# Mutations in a nanobody designed against a CobE/GbiG domain protein

The target is a CobE/GbiG C-terminal domain-containing protein from Alphaproteobacteria.

Target sequence: MIVAGFGFTTSATLDSLKQALDATGYAMQIDGVATAADKTQTPAFVDFAKTQDCAVFKVATTEIEAAQTQTQSPISTRERGTGSVAEAAALSAAGPGATLIVSRQISNDRMATCAIAKGPNL

Starting nanobody, numbered sequentially: EVQLVESGGGVVQPGGSLRLSCAASGFTFSDEMMYWYRQAAGIERELIARIGTAGNPAYVDSVKGRFTISRDNSENTMYLQMNSLRAEDTGLYYCAALLPIPGSSSGRKYWGQGTLVTVSS

Here is the predicted structure of the unmutated complex.
């Protein structure tokens, strides 16, 4: 299972999310999109998910905090709420034993990030 | 229990057509993303087409323009219309559904047993 995880600001648009996904190179290969459960109802994310016509995974905040990520650099810390959320959401939604296959990519407007994880179950 | 049952496979000449069906039960079909995969001998199972809940199809390049995926939510059935079949289309065709795992933020793919398509002269 291949999941695109997203982190984004309140200013992100549908286009911000699309740019972040396209930057991963996996836009045509994903099974679903994931983000923090409290962000799944954000209008930009709802509209974006409709354009993808794929599964939507809601990742609990406790899972976000528990997830292991490789982007906890000082830059990721300064961009908190976007970078490590994307990787954590992707890994959690892809399931136990998932691996990060694309580390977070940033939209041109820097309002959204996307990462790709692959779960072990095919 | 989740069940996916493929049908419509058979032997066909190159350039011929087949229509596959996937009858689904044990879940709310209209809520879930559906897939067609194929597996040729000695190769891993490969995605060939998917269809979301809004009915928007996506295809891999090797089948684009020749295959059409569709769904009928009133019949809990997904279809694959295969036209202009080629020898390389020979394989076992599986339908799959991606369902949420209860109590988890993740999902699981459920698989049919497959239907055999043989393209030979």
């Amino acid at each position: 299972m291949i999941v695109a995880g997203f982190g984004f600001t309140t200013s992100a648009t549908l286009d911000s999310l699309k740019q972040a996904l396209d930057a991963t190179g996996y836009a045509m290969q994903i099974d679903g999109v994931a983000t923090a459960a409290d962000k799944t109802q954000t209008p930009a994310f709802v509209d974006f998910a409709k354009t993808q016509d794929c599964a939507v995974f809601k990742v609990a905040t406790t899972e976000i905090e528990a997830a292991q990520t490789q982007t906890q650099s000082p830059i990721s810390t300064r961009e908190r709420g976007t970078g490590s959320v994307a990787e954590a959401a992707a890994l959690s939604a892809a399931g136990p034993g998932a691996t990060l296959i694309v580390s977070r990519q940033i939209s041109n407007d820097r309002m959204a990030t996307c990462a790709i994880a692959k779960g072990p179950n095919l | 229990e989740v069940q996916l049952v493929e049908s419509g496979g058979g032997v066909v000449q190159p350039g011929g057509s087949l229509r596959l069906s996937c009858a689904a039960s044990g879940f709310t079909f209209s809520d879930e993303m559906m897939y067609w995969y194929r597996q040729a001998a000695g190769i891993e199972r490969e995605l060939i087409a998917r269809i979301g809940t809004a009915g928007n199809p996506a295809y891999v390049d090797s089948v684009k323009g020749r295959f059409t995926i569709s769904r009928d939510n009133s019949e809990n059935t997904m279809y694959l219309q295969m036209n202009s079949l080629r020898a390389e289309d020979t394989g076992l065709y599986y339908c799959a559904a991606l369902l949420p795992i209860p109590g988890s933020s993740s999902g699981r793919k459920y698989w049919g047993q497959g239907t055999l398509v043989t393209v030979s002269s």

All structures and changes in binding described here are predicted, not measured.

## Round 1: glycine 107 to tyrosine

Glycine 107 to tyrosine, in the binder's CDR3, is a large predicted regression from the parent (the best design so far, here the starting nanobody). Gly107 lightly contacts target Met1, Phe57 and Ala93, whereas the variant cannot be placed reliably on the target. The ring may be too bulky for this site.

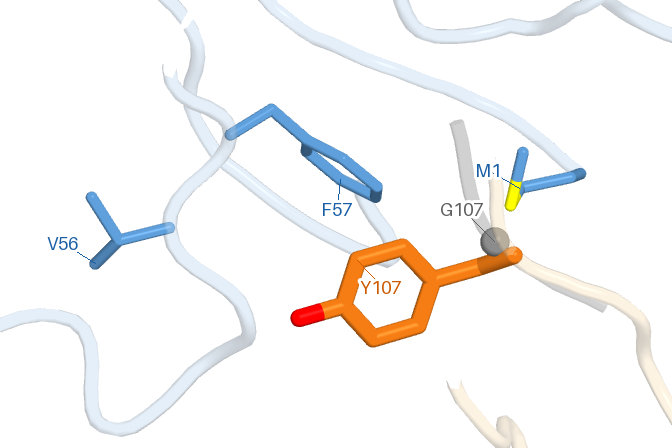
Glycine 107 (gray) to tyrosine (orange), with target Met1, Val56 and Phe57 in blue. In every panel, a dashed line is a polar contact in that particular model; the text counts only contacts that most of the models share.

## Round 2: glycine 107 to lysine

Mutating glycine 107 to lysine lowers the binder's predicted affinity. Lys107 only grazes target Met1, Ala55 and Phe57. Binder Arg50 gains a hydrogen bond to the target Gln52 backbone and binder Arg108 packs against target Leu122, but binder Ser105 loses its contacts with target Val59 and Glu63. Both substitutions suggest that a large side chain here disturbs CDR3, and glycine stays.

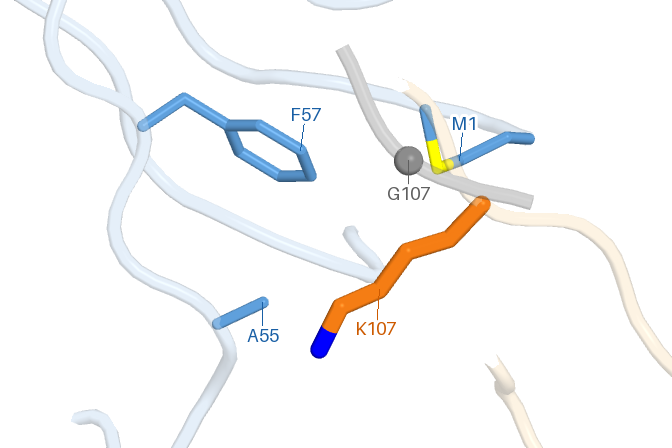
Glycine 107 to lysine, with target Met1, Ala55 and Phe57.

## Round 3: aspartate 31 to lysine

In the aspartate 31 to lysine variant, modelled binding is about as strong as in the parent, which is retained. Neither residue at this CDR1 position contacts the target consistently, which probably explains why charge reversal is tolerated.

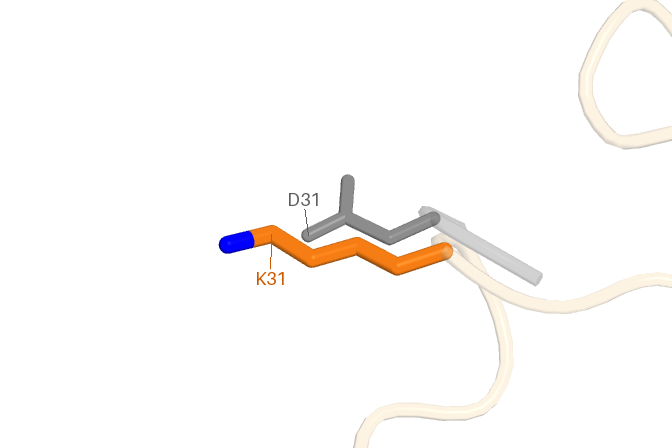
Aspartate 31 to lysine, with no target residue near enough to draw.

## Round 4: serine 105 to leucine

Serine 105 to leucine is predicted to be a large step back from the parent. In CDR3, Ser105 rests against target Val59 and hydrogen-bonds to target Glu63; with leucine, no dependable binding mode emerges. The missing hydroxyl, the added bulk or both may be responsible.

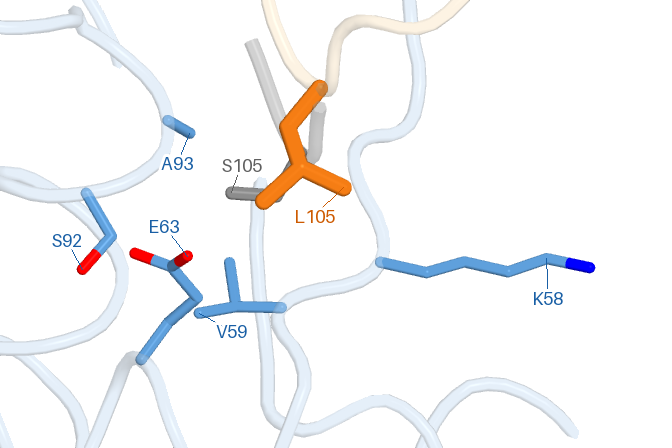
Serine 105 to leucine, with target Lys58, Val59, Glu63 and Ala93.

## Round 5: arginine 50 to tyrosine

Changing arginine 50 to tyrosine sharply lowers predicted affinity. Arg50, in CDR2, only brushes target Ile30, Gln52 and Cys54, yet the variant yields no credible complex. These light contacts do not explain so large a loss.

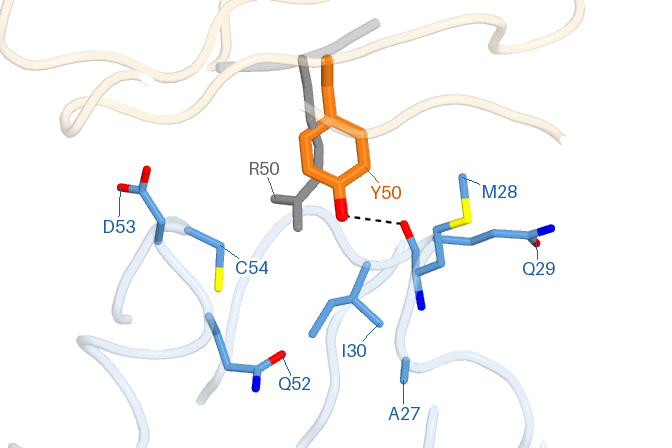
Arginine 50 to tyrosine, with target residues including Ile30, Gln52 and Cys54.

## Round 6: methionine 33 to proline

In the methionine 33 to proline variant, computed binding is far stronger than in the parent. Met33, in CDR1, lies against target Cys54, while Pro33 meets both Cys54 and Ala55. Binder Tyr35 moves its hydrogen bond from the side chain of target Asp31 to its backbone, and framework Tyr37 bonds to that side chain instead. Framework Glu44 also gains a salt bridge with target Lys118.

The compact, rigid proline plausibly lets this whole face of the nanobody settle more snugly. The variant becomes the parent.

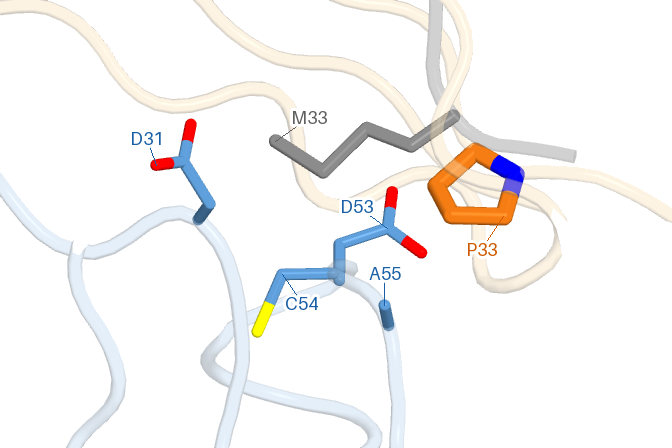
Methionine 33 to proline, with target Asp31, Asp53, Cys54 and Ala55.

## Round 7: alanine 54 to leucine

Alanine 54 to leucine brings essentially no predicted change from the parent and is not kept. Both CDR2 residues pack against target Lys50 and hydrogen-bond through their backbone to target Asp53. Leucine adds packing against Asp53, apparently of little value for a nonpolar side chain beside a charged one.

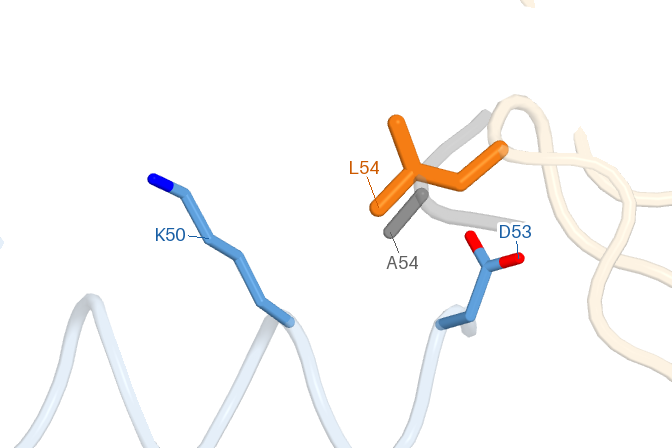
Alanine 54 to leucine, with target Lys50 and Asp53.

## Round 8: alanine 54 to aspartate

Mutating alanine 54 to aspartate greatly reduces expected affinity. Alanine's contacts give way to a carboxylate close to that of target Asp53, and binder Thr53, Gly55 and Asn56 also lose their backbone hydrogen bonds to that residue. Since the larger leucine is tolerated, charge repulsion is a likelier cause than size.

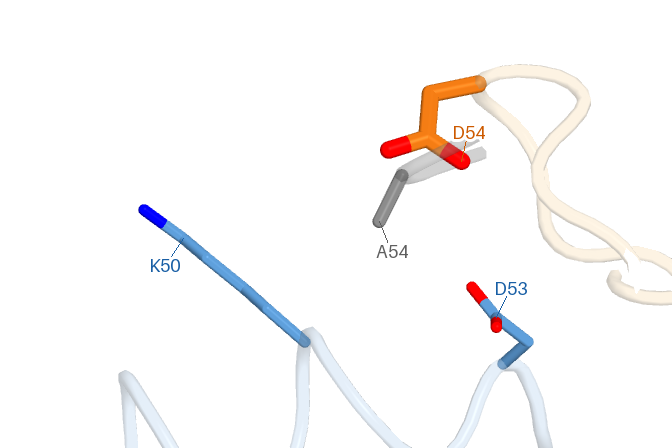
Alanine 54 to aspartate, with target Lys50 and Asp53.

## Round 9: serine 106 to glycine

In the serine 106 to glycine variant, modelled binding is far weaker than in the parent. Ser106 packs against target Ala93 and hydrogen-bonds to its backbone, whereas glycine merely skims target Phe57 and Ala93. Removing the side chain eliminates that bond and may also loosen CDR3.

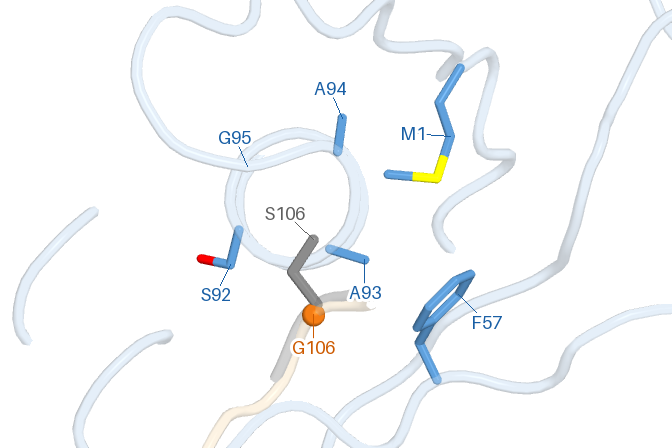
Serine 106 to glycine, with target Met1, Phe57 and Ser92 through Gly95.

## Round 10: arginine 108 to tyrosine

Arginine 108 to tyrosine, in CDR3, is a large predicted regression from the parent. Arg108 has a marginal contact with target Leu122, and Tyr108 has no persistent contact, although framework Trp111 gains a hydrogen bond to the Leu122 backbone. The contacts leave this loss unexplained.

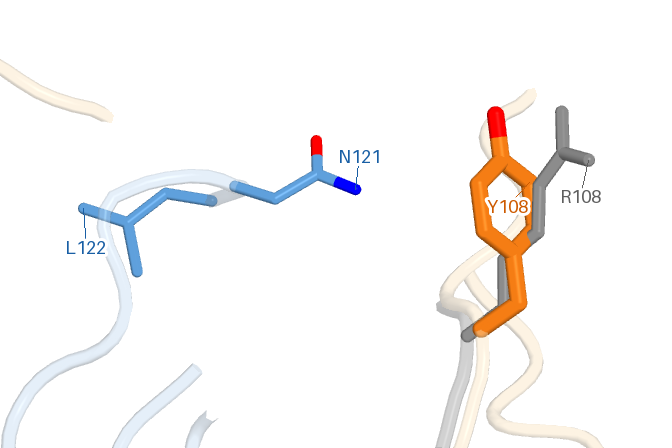
Arginine 108 to tyrosine, with target Asn121 and Leu122.

## Round 11: alanine 58 to valine

Changing alanine 58 to valine raises the binder's predicted affinity. Ala58, in CDR2, makes no lasting contact, while Val58 packs against target Gln52. The branched side chain seems to span a gap that alanine leaves open. Val58 joins Pro33 in the parent.

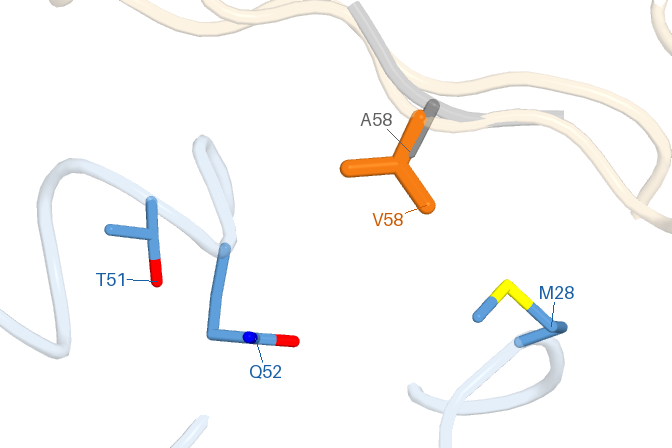
Alanine 58 to valine, with target Met28, Thr51 and Gln52.

## Round 12: lysine 109 to phenylalanine

In the lysine 109 to phenylalanine variant, computed binding roughly matches the parent's. Lys109, in CDR3, lies against target Met1 and forms a salt bridge with target Asp31. Phe109 packs against target Met1, Asp31 and Asn121, and its backbone hydrogen-bonds with that of target Leu122. Binder Asp61 also gains contact with target Met28. These additions appear to offset the lost salt bridge, and the parent keeps lysine.

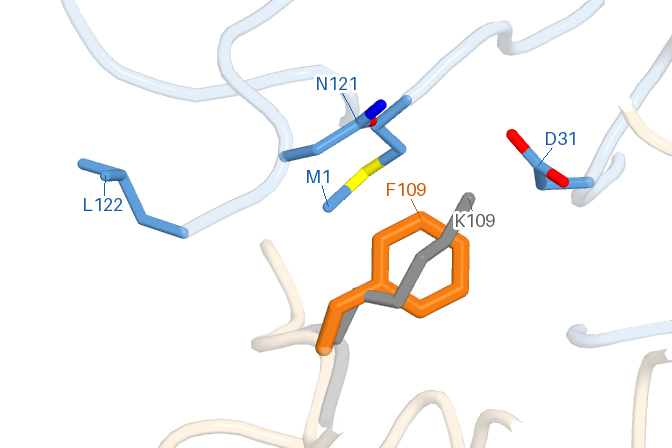
Lysine 109 to phenylalanine, with target Met1, Asp31, Asn121 and Leu122.

## Round 13: arginine 108 to threonine

Arginine 108 to threonine gives no appreciable predicted change from the parent and is not adopted. The faint contact with target Leu122 disappears with no stable replacement. Arginine therefore seems dispensable, and the earlier loss probably reflects something particular to tyrosine, perhaps its rigid bulk.

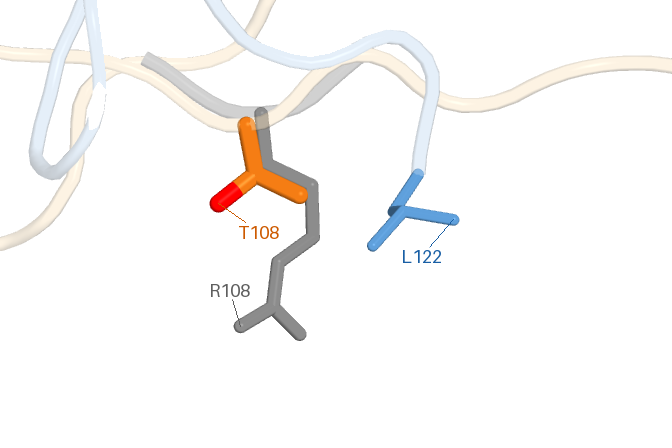
Arginine 108 to threonine, with target Leu122.

## Round 14: glycine 52 to alanine

Mutating glycine 52 to alanine steeply lowers predicted affinity. The backbone of Gly52, in CDR2, hydrogen-bonds to both the backbone and side chain of target Asp53. With alanine, the binder's placement becomes uncertain. Even a methyl group may crowd this close approach or alter the loop's shape.

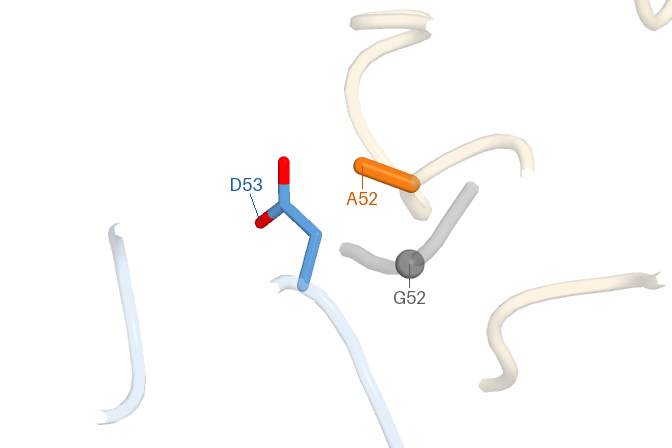
Glycine 52 to alanine, with target Asp53.

## Round 15: isoleucine 51 to leucine

In the isoleucine 51 to leucine variant, expected binding is about as strong as in the parent, which stands. Both CDR2 residues make only glancing contact with target Asp53, consistent with a neutral exchange of similar hydrophobic side chains.

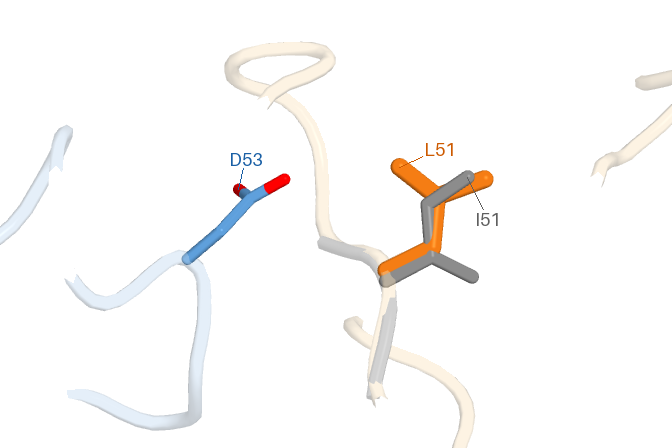
Isoleucine 51 to leucine, with target Asp53.

## Final design: methionine 33 to proline with alanine 58 to valine

The best design carries these two mutations. It is predicted to bind far better than the starting nanobody, and its interface is modelled with confidence.

Final sequence: EVQLVESGGGVVQPGGSLRLSCAASGFTFSDEPMYWYRQAAGIERELIARIGTAGNPVYVDSVKGRFTISRDNSENTMYLQMNSLRAEDTGLYYCAALLPIPGSSSGRKYWGQGTLVTVSS

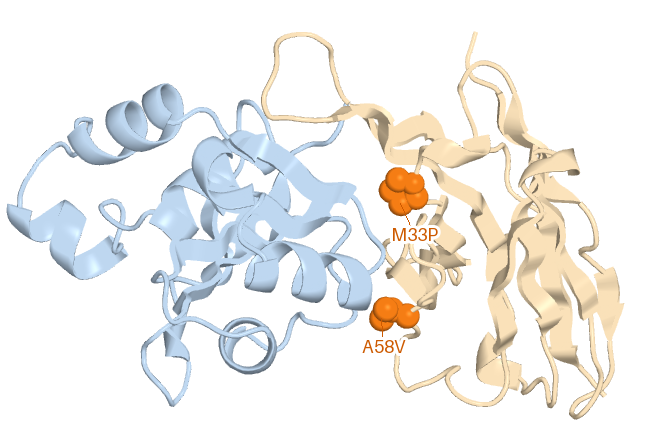
The final complex, with the target pale blue, the binder pale orange and the Pro33 and Val58 side chains as orange spheres.

The predictions favor a binder whose CDR2 backbone, at positions 52 to 54 and 56, hydrogen-bonds to target Asp53. This calls for glycine at 52 and suits alanine or leucine at 54. Proline at 33 supplies compact packing against target Cys54 and Ala55, and valine at 58 against target Gln52. Arginine is preferred to tyrosine at 50, where in the final model it hydrogen-bonds to target Ile30 and Gln52. Target Asp31 is met by binder Tyr35, Tyr37 and Lys109, although phenylalanine serves about as well at 109.

In CDR3, the predictions favor small residues: serine at 105 for target Val59 and Glu63, serine at 106 for target Ala93, and glycine at 107. They disfavor replacing these serines with residues lacking a hydroxyl, large side chains at 107, tyrosine at 108, even a methyl group at 52, and a negative charge at 54.